# Reading an interface: a minibinder for Spiroplasma ScpB

The target is the SMC-Scp complex subunit ScpB from an unclassified Spiroplasma: MKKVNNYALMEGLLFIAGEEGISNQKIAKKLNLSLNLVNEMLITFQQQLEADESRGIALMNNNNVFKFMTKQEHFNIYESLVIEQTSKLSTAALETLAIIAYKGPIVKSEIESIRGVSSDFMVAKLKARELIVESGRSDAPGRPILYGVSQYFLDYFNLSSLDKLPPLPESFFDKDEDTNLFIN

The starting design is a 70-residue minibinder: SRIAFNPPLEKLEEELKSGKYDMFFIDDFEAYEKGTFEKYIELLKKYGYETVSDKEHGAIIAYDPEKIKQ

Computed backbone of the complex, before any changes:
Amino acid sequence: MKKVNNYALMEGLLFIAGEEGISNQKIAKKLNLSLNLVNEMLITFQQQLEADESRGIALMNNNNVFKFMTKQEHFNIYESLVIEQTSKLSTAALETLAIIAYKGPIVKSEIESIRGVSSDFMVAKLKARELIVESGRSDAPGRPILYGVSQYFLDYFNLSSLDKLPPLPESFFDKDEDTNLFIN
Amino acid sequence: SRIAFNPPLEKLEEELKSGKYDMFFIDDFEAYEKGTFEKYIELLKKYGYETVSDKEHGAIIAYDPEKIKQ
Repeated sequence: MKKVNNYALMEGLLFIAGEEGISNQKIAKKLNLSLNLVNEMLITFQQQLEADESRGIALMNNNNVFKFMTKQEHFNIYESLVIEQTSKLSTAALETLAIIAYKGPIVKSEIESIRGVSSDFMVAKLKARELIVESGRSDAPGRPILYGVSQYFLDYFNLSSLDKLPPLPESFFDKDEDTNLFIN
Repeated sequence: SRIAFNPPLEKLEEELKSGKYDMFFIDDFEAYEKGTFEKYIELLKKYGYETVSDKEHGAIIAYDPEKIKQ
């Protein structure tokens, strides 16, 4: 075939661009096409991927940077695999994990008191990584969820039991301990 | 009475020399594939830290037993 399909080339550029994505302007430059045509092609391709139930990939647009992602309705199937294989815990997530390991069973409001910031995202991320579990509900008003570390947490750090955690200094969890957040 | 969370390997020795930290928590899943896990362990032990770790996860808890009072 003498003619190259521009949709195929665009798909290839999106594949190579990976997690960073690629701008519509860069696609237009690489393919030697007008920006208007590339924008029409991107919208068409996004709609085709969304409509095709046999495809697990969607096209994400974040401020004209485009990248492939798995479809959001399938996220629960892929979540643990992606977390296991692609990234280390952030400093904030690891700090939150340490608080739960040493102070658990613990409610989210106490985690937030120790950290000085909201912990909704960190708790959700640690649950998704299966490093923490809901271990019951507090008897306090509202019966908030109690969190503790999982068996997978113990396996992850090669601990035979929770009491094998190294001891902490008593002052670590003071509200004045802001300096732990300076390490990235 | 401080804990360092996830210092980069290239800055780990600087942080160890500072003497500021009683403990280190490290999660570097690439360390196994890159062969850098043993470098973390060697540096931590050189500065007197004891470790609990899993090489395949790149997960380390390190503590200075002389700085931890219970």

The site combines a largely hydrophobic helical surface, including target L94, A98, Y102, Y156 and F157, with loops around target L89, N158 and P166. The binder lays its strands across this surface, presenting F5, M23, F25 and I61, while its N6, D27 and S53 supply hydrogen bonds.

All structures and binding changes here are computed predictions, not measurements. Each variant is compared with the template, the best design so far. Substitutions always refer to the binder.

## 1. D54→M

Q: Is predicted binding to the target preserved, improved, or reduced following D54→M?

A: Reduced. On strand 3, D54 only grazes target D155 through N158. Methionine packs against target N158, but the backbone hydrogen bond from binder S53 to that residue disappears. The longer side chain may disturb the neighbouring backbone, at a cost that new contacts elsewhere do not repay.

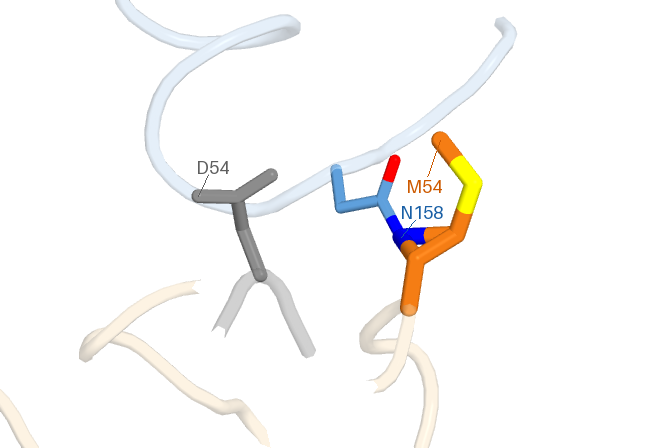
D54→M near target N158, with the old binder laid onto the new pose, the old side chain gray, the new one orange and the target blue. The close-ups each come from a single predicted structure, whose polar contacts are dashed; the description keeps to bonds found in a majority of the models.

## 2. I60→F/K69→R

Q: How does I60→F/K69→R affect this binder compared with the template?

A: It probably underperforms the template. Binder position 60, on strand 4, skims target F157 with either side chain, and loop position 69 makes no lasting contact. The binder shifts, separating its F25 from target L94 and losing the S53 hydrogen bond. Neither substitution can be blamed alone.

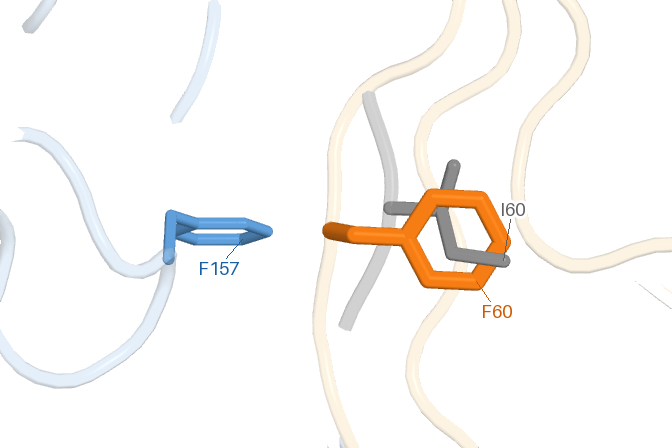
I60→F beside target F157.

## 3. R2→S/I61→L

Q: Is R2→S/I61→L predicted to be an improvement on the template?

A: No, roughly equal. Binder loop residue R2 has only glancing contacts to lose, with target E177 and T179. On strand 4, leucine meets target F157 and P166 as isoleucine does, suggesting that a hydrophobic side chain of the same size can serve. The template is unchanged.

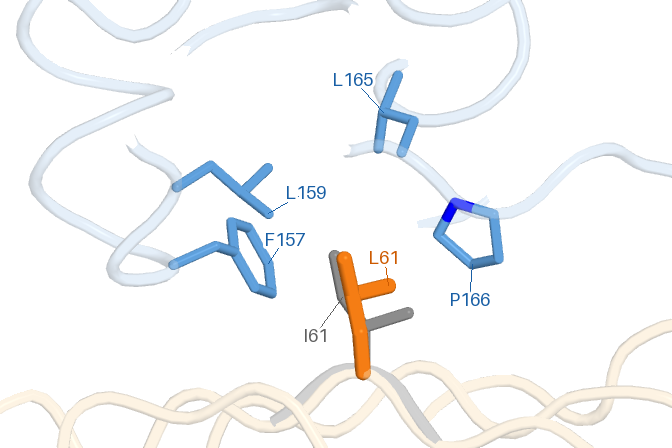
I61→L among target F157, L159, L165 and P166, with the old binder laid onto the new pose.

## 4. Y21→L

Q: Should Y21→L be considered a gain-of-binding variant?

A: No, it is predicted to lose a great deal of binding. Binder loop residue Y21 rests against target I183, near the target's C-terminus. With leucine, the binder cannot be placed reliably. The ring may support that contact or the binder's own loop, but the cause is uncertain.

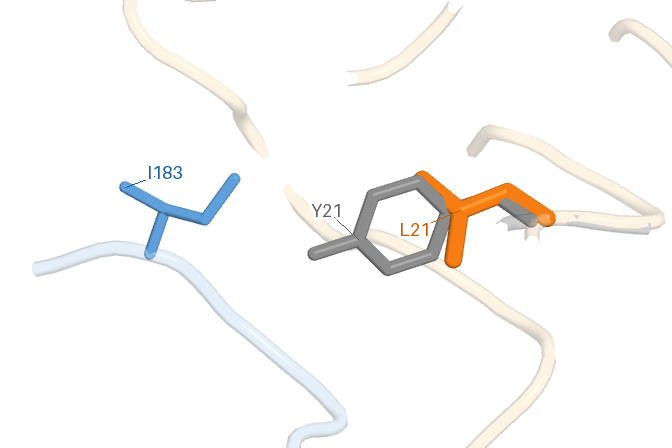
Y21→L with target I183.

## 5. H57→F

Q: Does H57→F preserve, improve, or reduce modelled binding?

A: It reduces it sharply. Binder loop residue H57 lies against target Y156. In a shifted pose, phenylalanine instead meets target M60 and makes a backbone hydrogen bond to target N158, while binder S53 loses its own. Histidine's smaller, polar ring may suit the original location better.

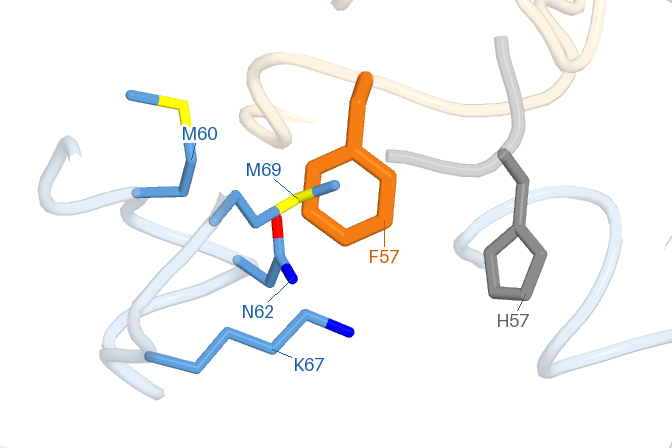
H57→F with target M60, N62, K67 and M69, the old binder laid onto the new pose.

## 6. I68→L

Q: How does I68→L compare with the template?

A: It probably outperforms it. In the binder's last loop, isoleucine touches target P167 and P169, whereas leucine keeps only P167. The contacts do not explain the gain, though leucine's different branching may fit this proline-rich stretch more comfortably. I68→L is carried into the template.

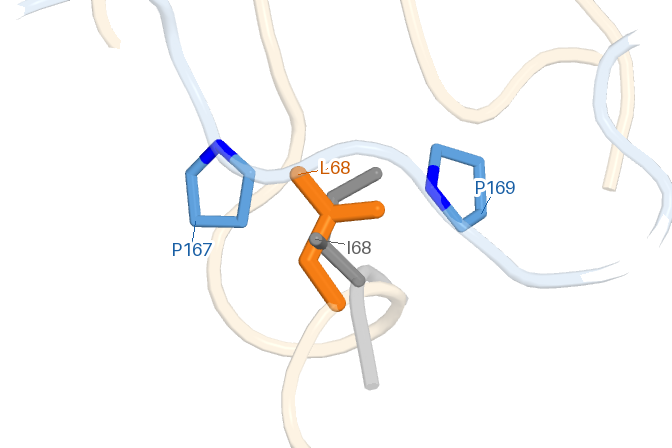
I68→L beside target P167 and P169.

## 7. V52→S/H57→L

Q: Do the predictions make V52→S/H57→L an improvement on the template?

A: No, a step backward. On strand 3, serine trades valine's packing against target L159 for hydrogen bonds to the backbone of target F157 and N158. Binder L57 still touches target Y156 but cannot make the hydrogen bond that H57 forms with target Y152 in this template. That loss may matter, although the pair does not isolate it.

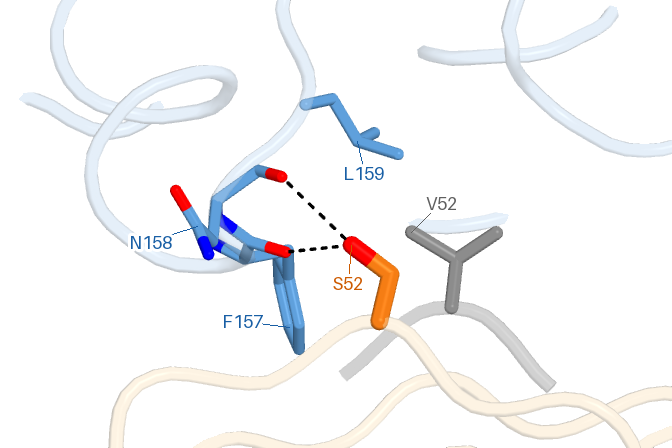
V52→S beside target F157, N158 and L159.

## 8. H57→F

Q: With L68 in the template, should H57→F count as a gain-of-binding variant?

A: No, computed binding falls steeply. Phenylalanine lacks the ring nitrogens that let binder H57 hydrogen-bond to target Y152 while leaning on target Y156. No dependable complex emerges, so a need for polarity here remains an inference.

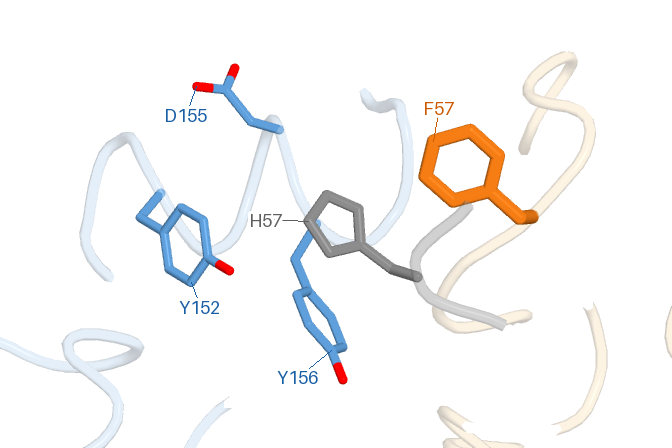
H57→F laid onto the earlier pose, near target Y152, D155 and Y156.

## 9. F25→W

Q: Is predicted binding preserved, improved, or reduced following F25→W?

A: Improved. On strand 2, the template's F25 contacts target A98 and Y102. Tryptophan keeps both and also reaches target L97, F153, F157 and L165. Its larger ring system probably fills this hydrophobic hollow more completely, outweighing the lost contact between binder F29 and target T86. F25→W joins the template.

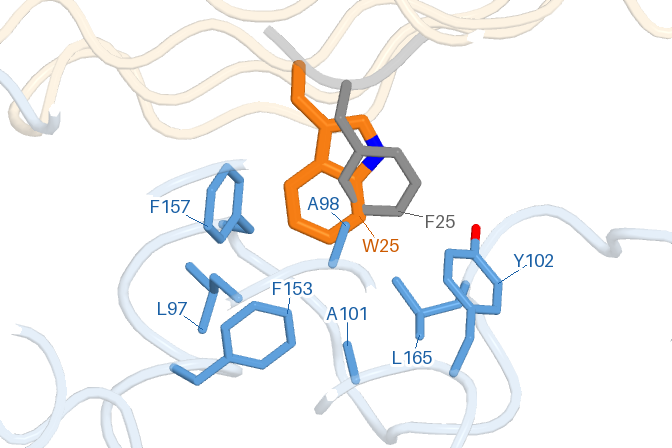
F25→W among target L97, A98, A101, Y102, F153, F157 and L165.

## 10. H57→F

Q: How does H57→F fare against a template carrying both W25 and L68?

A: It probably underperforms by a wide margin. Binder position 57 leaves target Y156 and finds no stable partner. The binder moves, its W25 loses target Y102 and L165, and its S53 hydrogen bond breaks. Fuller central packing apparently cannot rescue this loop substitution.

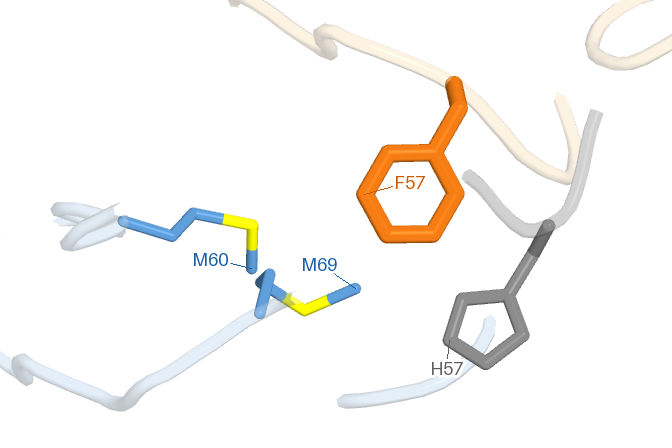
H57→F with target M60 and M69, the old binder laid onto the new pose.

## 11. F5→H

Q: Is F5→H expected to improve on the template?

A: No, it is a large step backward. On strand 1, F5 lies across target T91, L94, E95, A98 and L181. The histidine variant has no trustworthy docked arrangement. A smaller, polar ring is probably a poor match for the nonpolar surface around target L94 and A98.

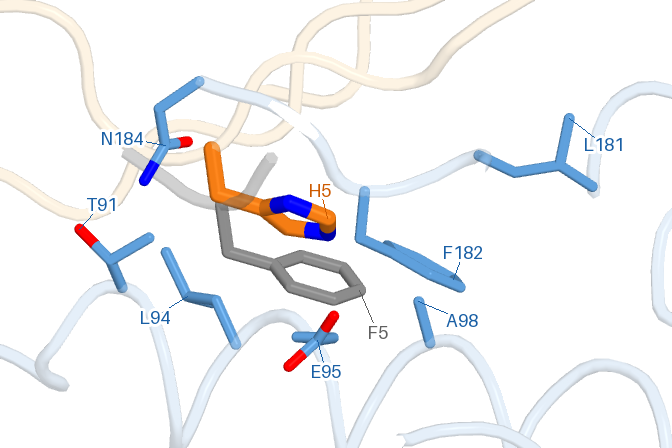
F5→H with target residues including T91, L94, E95, A98 and L181.

## 12. I61→V

Q: Should I61→V be considered a gain-of-binding variant?

A: No, a large loss is predicted. Binder I61 bridges target F157 and P166, and with valine the binder's placement becomes uncertain. Valine is also hydrophobic but is one carbon smaller. Since leucine is tolerated in variant 3, reach appears to matter more than branching.

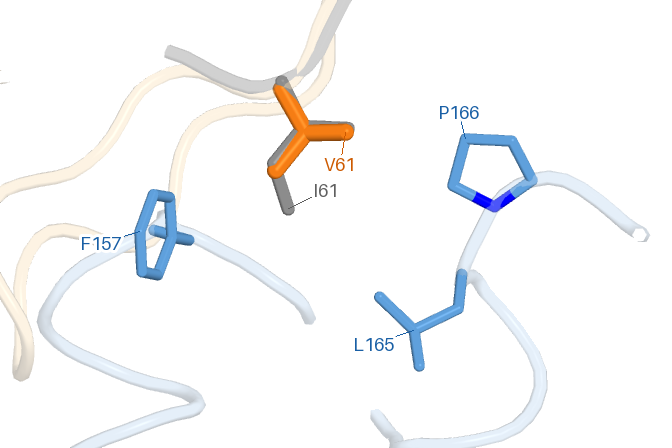
I61→V laid onto the earlier pose, near target F157, L165 and P166.

## 13. E30→K/I61→S

Q: Is modelled binding preserved, improved, or reduced following E30→K/I61→S?

A: Greatly reduced. Binder E30, on helix 2, has no persistent target contact, while serine removes the hydrophobic bulk that I61 offers target F157 and P166. No reliable pose results. The valine result makes position 61 the likelier cause, but the charge reversal may contribute.

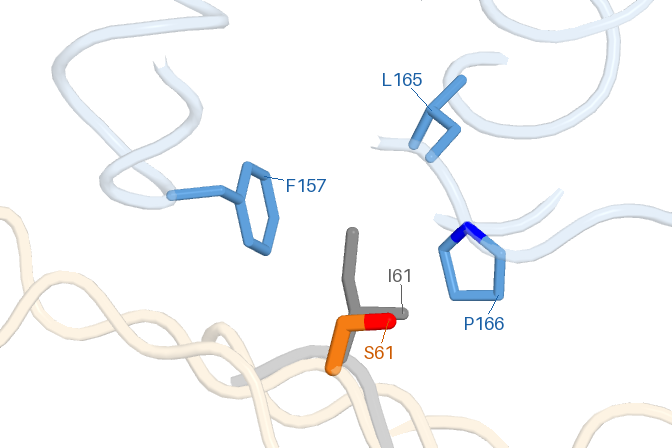
I61→S laid onto the earlier pose, near target F157, L165 and P166.

## 14. A4→G/D28→N

Q: How does A4→G/D28→N affect this binder relative to the template?

A: It probably underperforms badly. On strand 1, glycine loses alanine's faint contact with target I183; on strand 2, position 28 brushes target K88 either way. The binder repositions, and its M23 leaves target L168. Glycine might loosen the strand next to binder F5, but these contacts do not settle the cause.

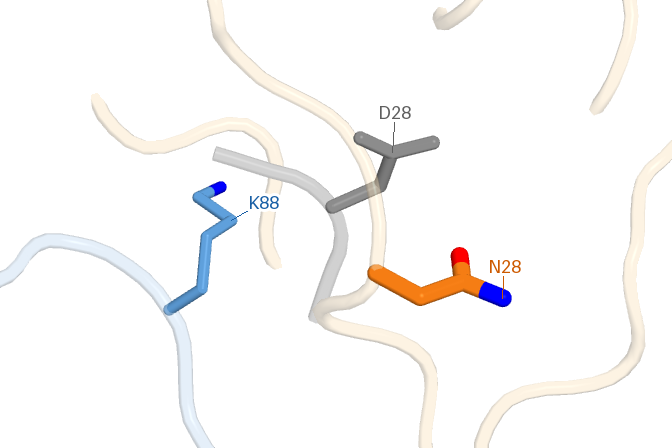
D28→N near target K88, with the old binder laid onto the new pose.

## 15. K11→E/Y63→W

Q: Is K11→E/Y63→W predicted to be an improvement on the template?

A: Yes, an improvement. Binder position 11, on helix 1, holds no contact with the target in either form. On strand 4, tryptophan takes over tyrosine's packing against target P166. Binder I3, D22 and L68 gain contact with target P169, while binder M23 loses target L168.

Proline rings pack well against aromatic faces, so the broader ring is a plausible contributor, though the credit belongs to the pair. Both substitutions enter the template.

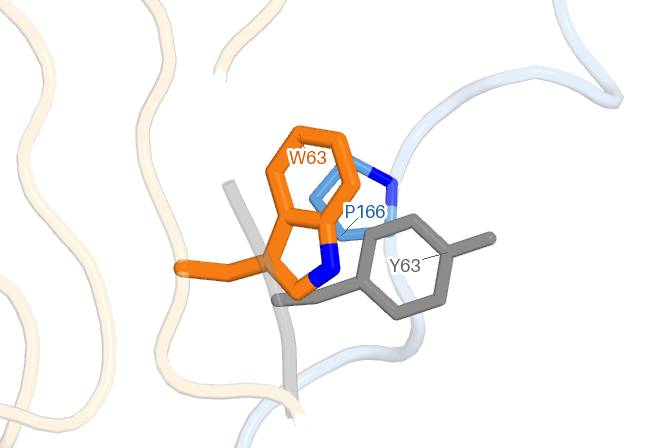
Y63→W beside target P166.

## 16. D54→A

Q: Should D54→A be regarded as a gain-of-binding variant?

A: No, the predicted effect is neutral. Like aspartate, alanine only skirts target D155 through N158, and contacts elsewhere come and go. The charge seems dispensable, which suggests that methionine's difficulty in variant 1 comes from its length. The template keeps D54.

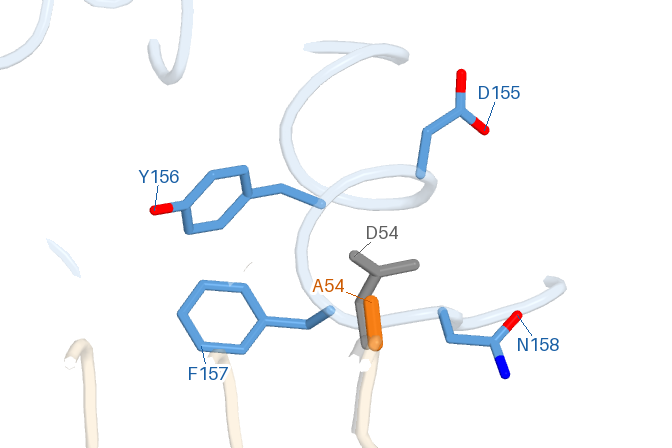
D54→A alongside target D155, Y156, F157 and N158.

## 17. V52→S/D54→N

Q: Does V52→S/D54→N preserve, improve, or reduce computed binding?

A: It preserves it. Binder S52 again exchanges packing against target L159 for hydrogen bonds to the backbone of target F157 and N158, and binder N54 bonds to the backbone of target D155. Elsewhere, binder F5 loses a backbone hydrogen bond to target T91. The new bonds may gain little because they replace bonds to water.

The template stands. Tolerance of serine here also points toward H57→L as the likelier problem in variant 7.

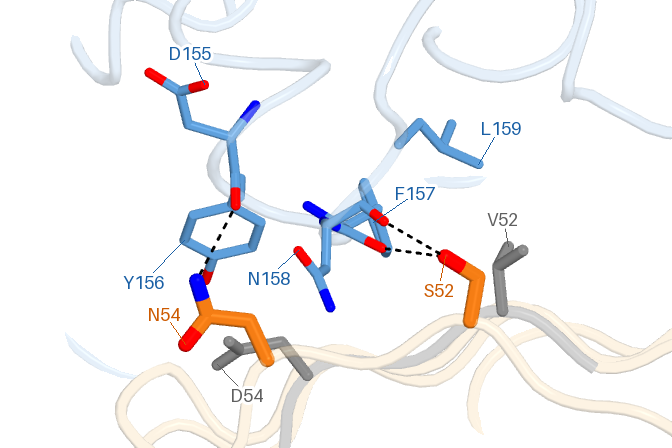
V52→S/D54→N alongside target D155, Y156, F157, N158 and L159.

## 18. D27→S

Q: How does D27→S compare with the template?

A: It probably matches it. On strand 2, D27 contacts target K88, L89, L94 and Y156, hydrogen-bonding to Y156 and the L89 backbone. Serine gives up K88 and that backbone bond, but still touches L89 and L94 and bonds to Y156. A small hydrogen-bonding group appears sufficient, even without a charge. The template keeps D27.

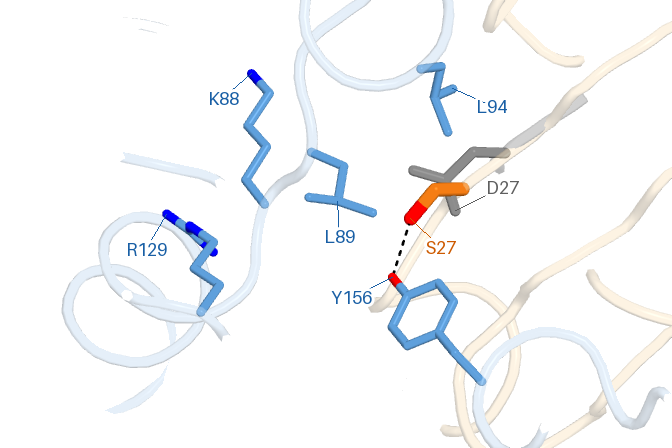
D27→S among target K88, L89, L94, R129 and Y156.

## What this target wants from a binder

The best design carries K11→E/F25→W/Y63→W/I68→L: SRIAFNPPLEELEEELKSGKYDMFWIDDFEAYEKGTFEKYIELLKKYGYETVSDKEHGAIIAWDPEKLKQ

It is predicted to bind far better than the starting design, and its interface is modelled with confidence.

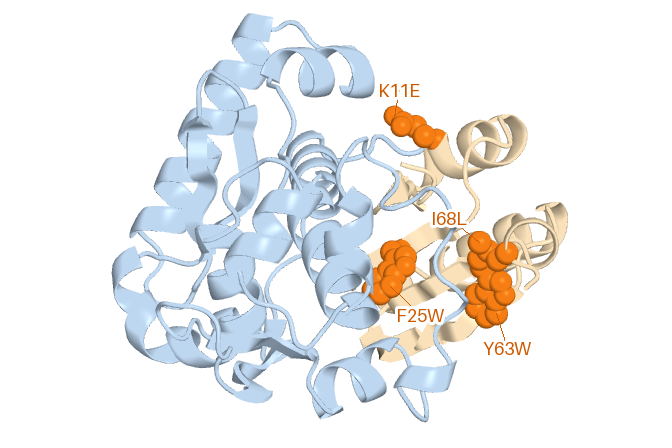
The final complex, with the target pale blue, the binder pale orange and the side chains that differ from the start as orange spheres.

The predictions favor a broad hydrophobic face on the binder's strands. Binder F5 covers the target helix around L94 and A98, and W25 reaches into the hollow lined by target L97, F153, F157 and L165. Binder position 61 needs the reach of isoleucine, or apparently leucine, to span target F157 and P166. Along the target's proline-rich loop, the predictions prefer binder L68, and W63 when introduced together with E11.

Around that core, they favor keeping binder H57 against target Y156, a small hydrogen-bonding residue at binder position 27, and the backbone bond from binder S53 to target N158. Short side chains suffice at binder position 54, and extra hydrogen bonds from positions 52 and 54 bring no predicted gain.

On the binder, the predictions argue against phenylalanine at 57, histidine at 5, leucine at 21, methionine at 54 and smaller side chains at 61. They also disfavor I60→F/K69→R and A4→G/D28→N, a reminder that residues with little target contact can still alter how the whole binder sits.